Point mutations in a nanobody designed against a DUF2147 domain-containing protein

The target was a DUF2147 domain-containing protein from Alphaproteobacteria.

Target sequence: MKCLGVLAAALMCLNAAWAAPAVSEPTATGLWEQVDDKTGQPESWFSIAEKDGVYTGTVVKMFQKPGDPPPESWRCTKCEGTEKNAPVLGLALIKGMKRNGLKYEDGTIMDPRNGNVWRALMQLSPDGKELEVRGYLRFEFAGRSQMWKRLPDTAMDPPKPAPPTKGQKK

Starting nanobody binder, numbered sequentially: DVQLQASGGGSVQAGGSLRLSCVASQNAAYFLLTGWYRQVPGSQRERVALIIVRDIRYAGSVEGRFTISRDNAKNSIYLQMNNLKPEDSAVYYCRAGGGVDYWGQGTQVTVSS

A model of the two together, with the target as the first chain:
């Protein structure tokens, strides 16, 4: 006698698709301040940008010391090739960097004061706020390092207009 | 000396589009920074969009609706503004620079409800 069996349970995909919020891992992209190692004063700013897995660092600001000509007049007189006598502002001084986690390698850094090109290594801090930038010839341990500090996204915005100054412009 | 001439402003209904243009007297490829800012009377000038070398930054309020671009062959900087809202009404100023900054004269954008 009768009694039909159990209905096949509907296959329910109960995997709610909650994509966990993407945790943004920091990268070296952004604006960076390089300070003079001796005085602790700002020396220049860099914009680091990524394209196709390659990181490039460009000088976007330089700080004028007393007695220096305006930074926009500074030229790379000791550079070679297409960069010879180019304005220092806008030069790509960090080239060819490849990211491996917090480490950036396989690239070069150029010193526009003398045209010297060094192999480069960069190490990003885990919080993304500091970047160790190292230049070397053959061995990483024989190179030199600087610590760069991340700038806020607004660093390149114009400042608020200052109150009118009592200028003596003649 | 560099001069910037802004144009393309006007009146449009909410949801509409406008394209701003800024023509430079020198090749735009020479500028480290190119961008658009806006100002409502009585307020501070604020960023809309900025190109820093290759890196593009937008104000959060316009991201996804506005697109900045540059045409070096025409010495021109553009702002494509889509899905316009009344709060986008302002005078829009183009900027070019890096060392010394240059500004356009401004172009009025008015978005009606």
């Amino acid at each position: 006698m009768k009694c039909l069996g159990v209905l096949a349970a509907a296959l329910m995909c109960l995997n709610a698709a909650w994509a966990a919020p993407a945790v943004s891992e920091p990268t070296a992209t952004g604006l960076w301040e390089q300070v003079d190692d001796k005085t602790g004063q700002p020396e220049s700013w860099f914009s680091i940008a990524e394209k196709d897995g390659v990181y490039t660092g460009t000088v976007v600001k330089m700080f004028q010391k007393p007695g220096d000509p305006p930074p926009e007049s500074w030229r790379c007189t000791k550079c070679e090739g297409t960069e010879k006598n180019a304005p220092v502002l806008g030069l790509a001084l960090i080239k060819g960097m490849k990211r491996n986690g917090l480490k950036y390698e396989d690239g070069t850094i150029m010193d526009p004061r003398n045209g010297n090109v060094w192999r480069a290594l960069m190490q990003l801090s885990p919080d993304g706020k500091e970047l160790e930038v190292r230049g070397y010839l053959r061995f990483e341990f024989a190179g030199r390092s600087q610590m760069w500090k991340r700038l806020p996204d607004t660093a390149m915005d114009p400042p608020k207009p200052a109150p009118p100054t009592k200028g003596q412009k003649k | 000396d560099v001069q910037l001439q802004a144009s393309g402003g006007g009146s449009v209904q909410a949801g509409g589009s406008l394209r701003l243009s800024c023509v430079a007297s020198q090749n735009a490829a020479y500028f480290l920074l190119t961008g658009w800012y806006r100002q409502v009377p009585g307020s501070q000038r604020e960023r809309v969009a900025l190109i820093i070398v290759r890196d593009i930054r937008y104000a959060g309020s316009v991201e996804g609706r506005f697109t900045i671009s540059r045409d070096n062959a025409k010495n021109s900087i553009y702002l494509q503004m889509n899905n316009l809202k009344p709060e986008d009404s302002a005078v829009y100023y183009c900027r070019a620079g890096g060392g010394v900054d240059y500004w356009g004269q401004g172009t009025q954008v008015t978005v009606s409800s």

All structures and binding effects described here were computed predictions, not experimental findings.

1. The V53A mutation shortened a binder CDR2 valine that rested against target T58. Predicted binding was about level with the starting design, which remained the baseline. Alanine kept the T58 contact. Binder I52 and D55 gained contacts with target V60 and A49, respectively, while binder L32 lost target G90.

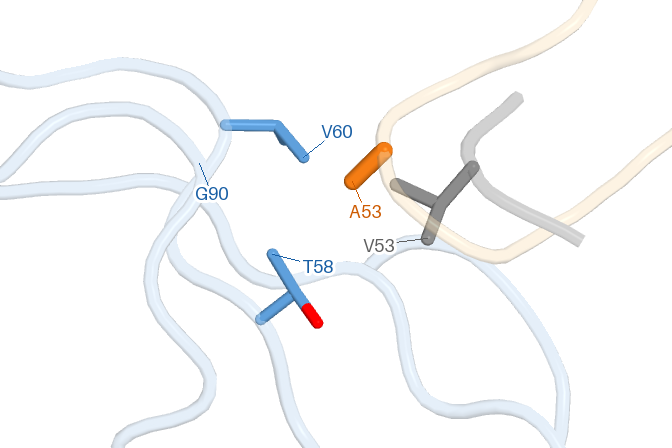
V53A, with the old side chain in gray, the new one in orange and target T58, V60 and G90 in blue. These views use one predicted model apiece and draw its polar contacts as dashes; the description keeps to bonds found in a majority of the models.

2. R54L replaced a CDR2 arginine that only grazed target T56. By the model's reckoning, the variant was a stronger binder, and it became the baseline. Leucine made only marginal contact with target A49, so direct packing explained little. An uncharged, nonpolar side chain may have been better suited to the vicinity of these target strands.

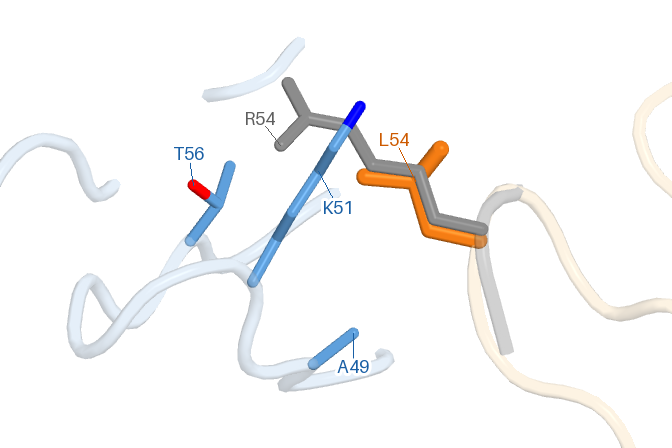
R54L, with target A49, K51 and T56.

3. D101W put tryptophan in place of a CDR3 aspartate that brushed target P158. As a result, predicted affinity decreased sharply, and the mutation was dropped. The binder could no longer be placed confidently on the target. Added bulk, lost charge or both could have been responsible.

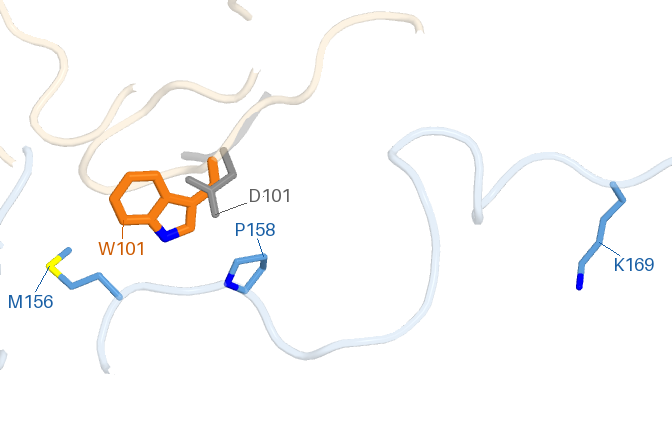
D101W, with target M156, P158 and K169.

4. D101T exchanged the same aspartate, at the edge of target P158, for a small, neutral residue. The change hurt modelled binding and was not kept. Threonine formed no stable contact with the target. Because it is close to aspartate in size, the loss suggested that more than bulk mattered here.

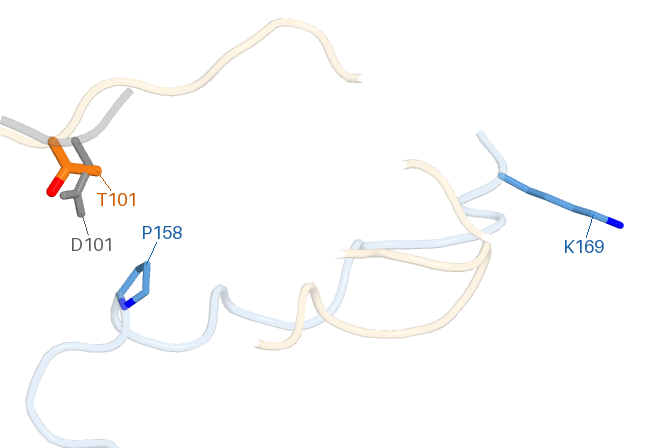
D101T, with target P158 and K169.

5. L32T altered a CDR1 leucine that lay against target V60 and L89. The computed effect on binding was neutral, and the baseline stood. Threonine retained L89 but no longer reached V60, suggesting that a large hydrophobic side chain was not essential at this position.

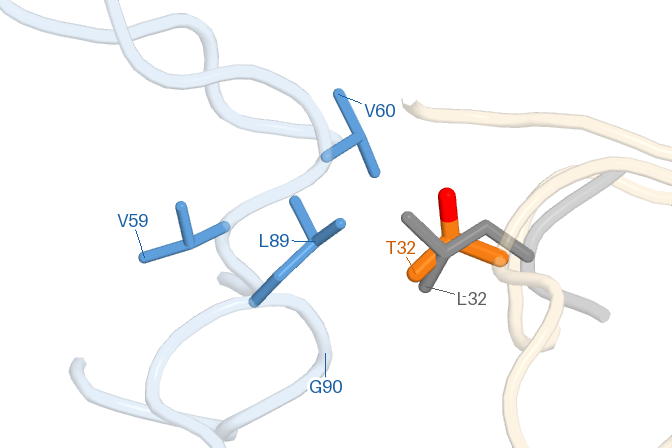
L32T, with target V59, V60, L89 and G90.

6. D101G removed the CDR3 side chain that lightly touched target P158. When binding was modelled, the result was a large loss relative to the baseline, so aspartate stayed. No reliable bound arrangement emerged. Tryptophan, threonine and glycine all lacked the carboxylate, which may have supported the loop's shape or attracted the target's lysine-rich tail, although the contacts established neither.

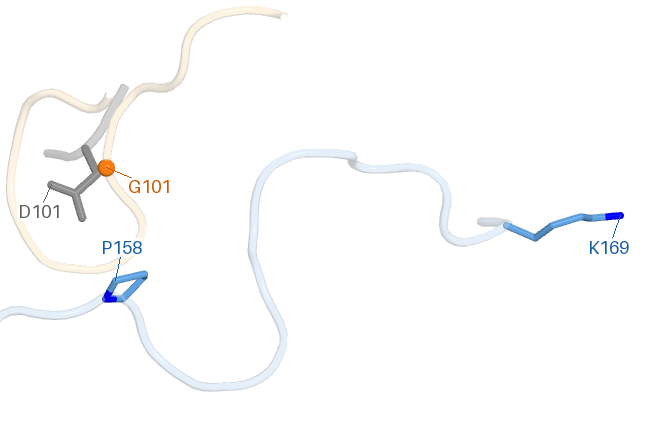
D101G, with target P158 and K169.

7. I52F introduced an aromatic ring in CDR2, where isoleucine nestled against target L31 and M156. The model rated the variant a much weaker binder than the baseline, and it was discarded. Its position on the target was uncertain. The larger, rigid ring probably fitted this hydrophobic patch poorly.

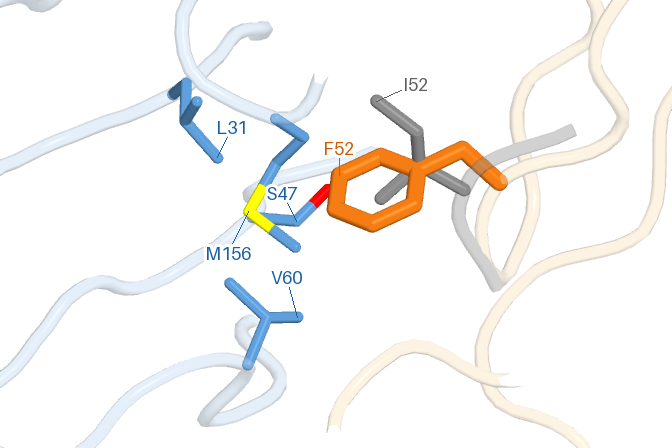
I52F, with target L31, S47, V60 and M156.

8. L33P substituted proline for a CDR1 leucine in contact with target M156. Predicted affinity held, and the baseline was unchanged. Proline still met M156, but the binder shifted, bringing its Y30, I52 and L54 against target P87, V60 and T56, respectively. These contacts may have offset any cost of losing leucine.

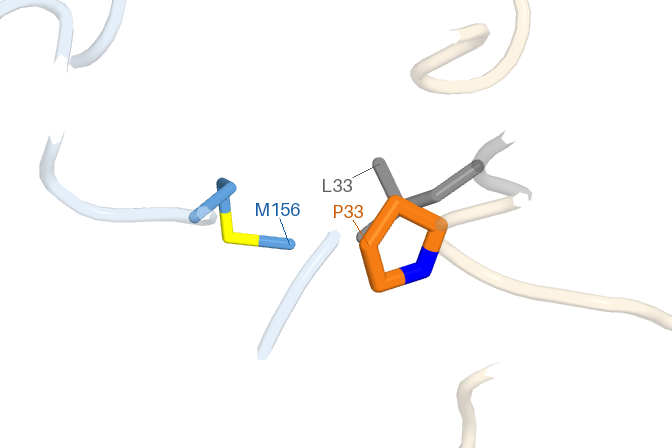
L33P, with target M156.

9. V53A again trimmed the valine resting on target T58, now in a binder carrying R54L. The change greatly helped predicted binding and entered the baseline. Alanine stayed on T58, while binder L54 settled against target T56 and binder D55 against target A49. The A49 contact had also appeared in round 1, so the likelier explanation was that alanine let the neighbouring leucine approach the strand. The value of V53A thus depended on R54L.

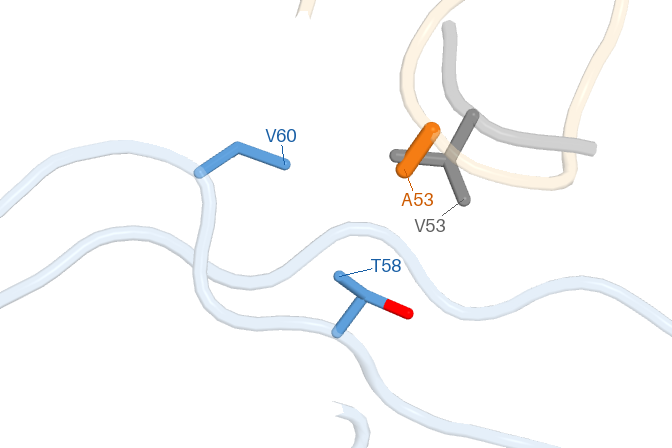
V53A, with target T58 and V60.

10. L33I swapped the leucine touching target M156 for its isomer. The effect on modelled binding was negative, and leucine was retained. Isoleucine also touched M156, so the contacts did not explain the loss. Branching closer to the backbone may have made for a poorer fit.

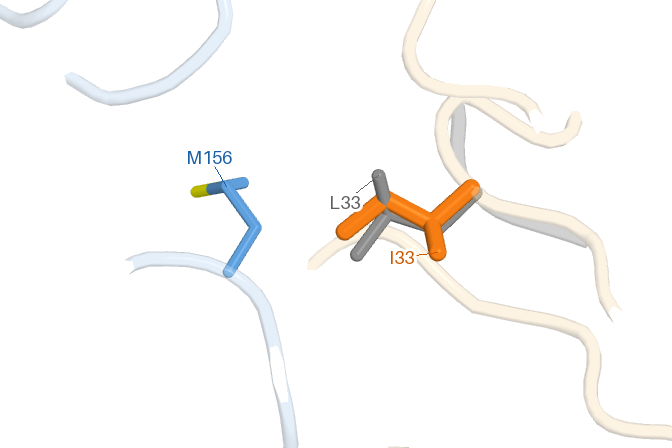
L33I, with target M156.

11. D55N converted the CDR2 aspartate lying on target A49 to its neutral amide. Computed binding fell far below the baseline, and the mutation was not adopted. Asparagine kept A49 and hydrogen-bonded to target S47 and the backbone of target I48, while the backbone of binder I52 also bonded to S47. However, binder R47 lost its salt bridge to target D157, and binder R95 lost its packing against target P158. The local bonds apparently came at the expense of the grip on that target loop.

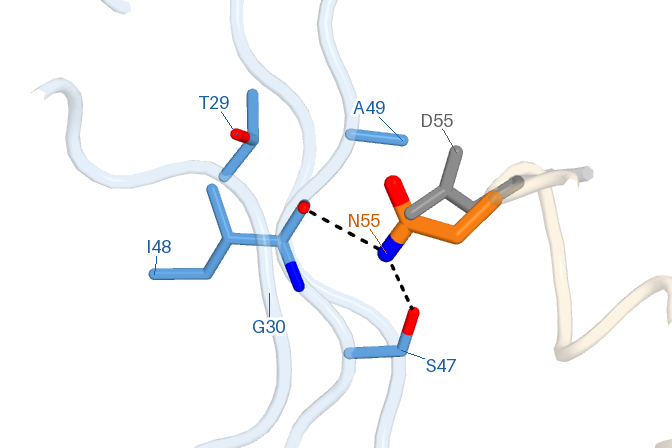
D55N, with target S47, I48 and A49.

12. V100Q changed a CDR3 valine that had no persistent contact with the target. By the model's estimate, the variant bound about as well as the baseline, which was kept. Glutamine found no lasting partner either, consistent with a position outside the interface.

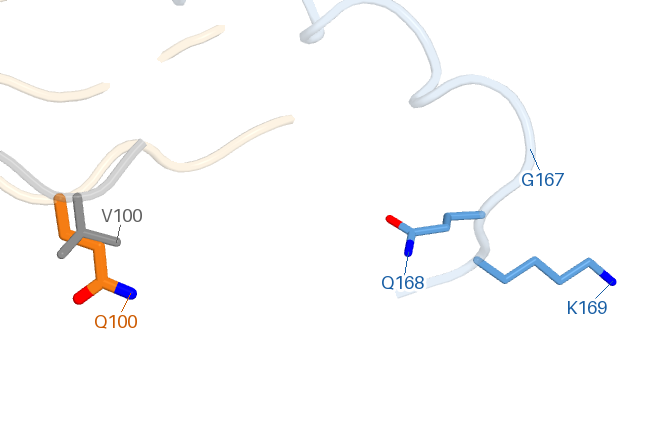
V100Q, with target G167, Q168 and K169.

13. L54K placed lysine where the CDR2 leucine leaned on target T56. Expected affinity decreased steeply as a result, and leucine stayed. The model found no dependable binding orientation. Leucine had now outperformed both arginine and lysine, suggesting that this surface favored a nonpolar side chain over a long, positively charged one.

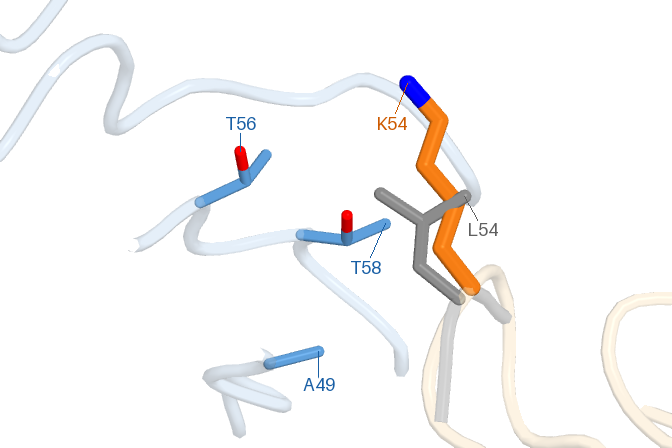
L54K, with target A49, T56 and T58.

14. R95V replaced a CDR3 arginine that hydrogen-bonded to the backbone of target M156 and lay against target P158. The change hurt predicted binding and was set aside. Valine still touched P158, as binder L33 and D101 now did, but the M156 bond disappeared, along with the bond from binder R47 to the backbone of target D153. Extra packing seemed unable to replace these polar anchors.

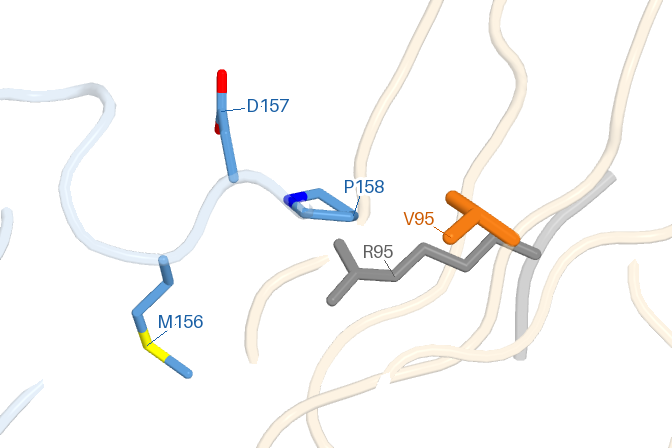
R95V, with target M156, D157 and P158.

15. L33K introduced a positive charge where leucine met target M156. The predicted effect on binding was strongly negative, leaving the baseline in place. Lysine maintained the M156 contact, and binder I52 gained target V60. However, binder R47 lost its bond to the target D153 backbone, and binder D55 and R95 came away from target A49 and P158, respectively. A charge beside the hydrophobic methionine may have unsettled the wider interface.

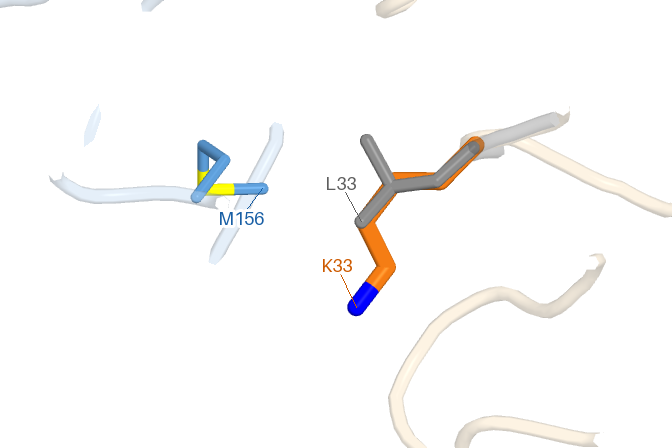
L33K, with target M156.

16. D55H put histidine in place of the aspartate against target A49. Binding was again modelled, and the result was a large loss, so the mutation was rejected. The predicted complex was too uncertain to yield contacts. The polar ring may have been hard to accommodate, and, as with asparagine, removing the negative charge was not enough.

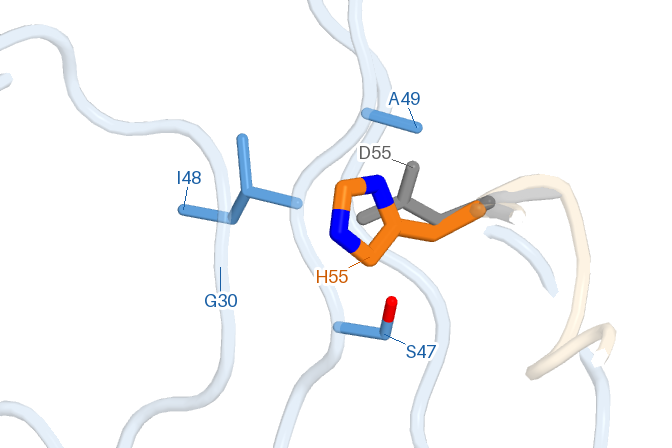
D55H, with target G30, S47, I48 and A49.

17. D55L exchanged that same aspartate on target A49 for leucine. The model judged the variant a stronger binder, and it became the baseline. Leucine spread across target G30, L31, S47 and A49. Binder I52 added a backbone hydrogen bond to target S47 and a contact with target V60, but each had appeared earlier without a net gain. The broader nonpolar packing of leucine was therefore the likelier cause.

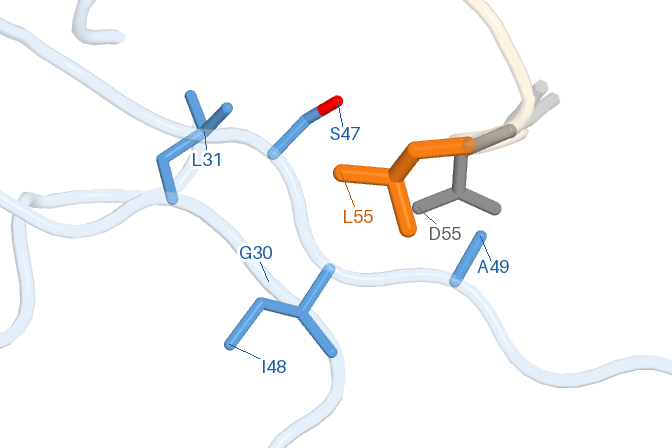
D55L, with target G30, L31, S47, I48 and A49.

18. L55P substituted proline for the leucine covering target G30, L31, S47 and A49. As a result, computed affinity dropped sharply, and leucine was kept. The variant had no trustworthy placement on the target. Proline probably could not span the patch and may also have distorted the CDR2 backbone.

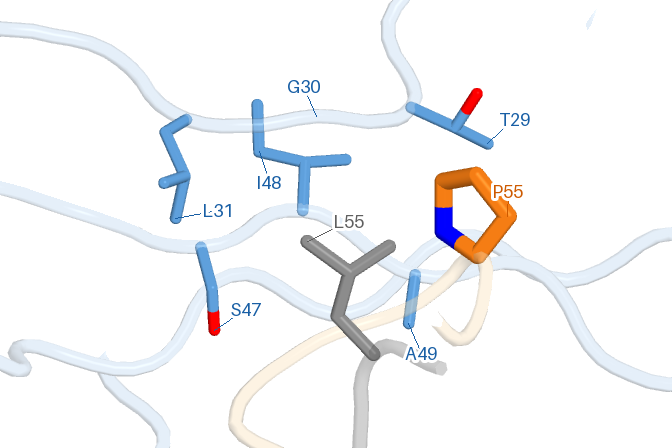
L55P laid onto the earlier design's pose, with target G30, L31, S47 and A49.

The best design carried V53A, R54L and D55L. It was predicted to bind far better than the starting nanobody, with a confidently modelled interface.

Final sequence: DVQLQASGGGSVQAGGSLRLSCVASQNAAYFLLTGWYRQVPGSQRERVALIIALLIRYAGSVEGRFTISRDNAKNSIYLQMNNLKPEDSAVYYCRAGGGVDYWGQGTQVTVSS

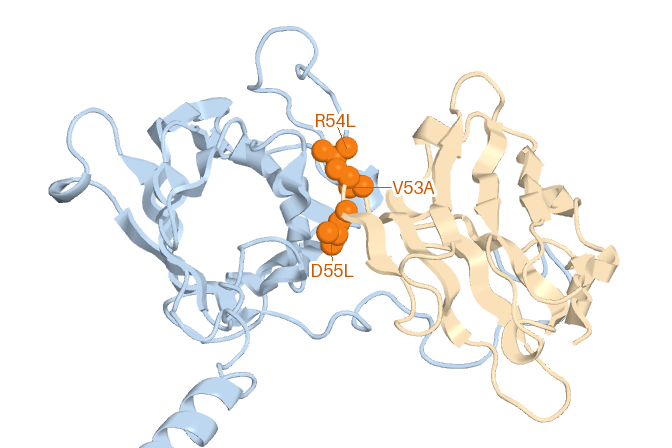
The final complex, with the target in pale blue, the binder in pale orange and the side chains that differ from the start as orange spheres.

Against the target's strands, the predictions favored an aliphatic stretch of CDR2. Binder I52 lay on target L31 and V60 and reached across to M156, with its backbone bonded to target S47. Binder A53 sat on target T58, L54 on target T56, and L55 on the patch formed by target G30, L31, S47 and A49. The small residue at position 53 helped only once leucine occupied position 54.

Along the target loop from D153 to P158, the predictions favored leucine at binder position 33 beside target M156, although proline was tolerated, and arginine at position 95 to bond with that methionine's backbone. Binder R47 and R57 formed salt bridges with target D157 and D153, respectively. Binder Y37 hydrogen-bonded to target D157 and, with binder W103, lay against target P158. These four binder residues were never mutated, so their importance was inferred from contacts alone.

The predictions argued against phenylalanine at binder position 52, positive charge at 54, asparagine, histidine or proline at 55, isoleucine or lysine at 33, and valine at 95. They also favored keeping binder D101 despite its minimal contact, whereas positions 32 and 100 each accepted a polar replacement with little predicted effect on binding.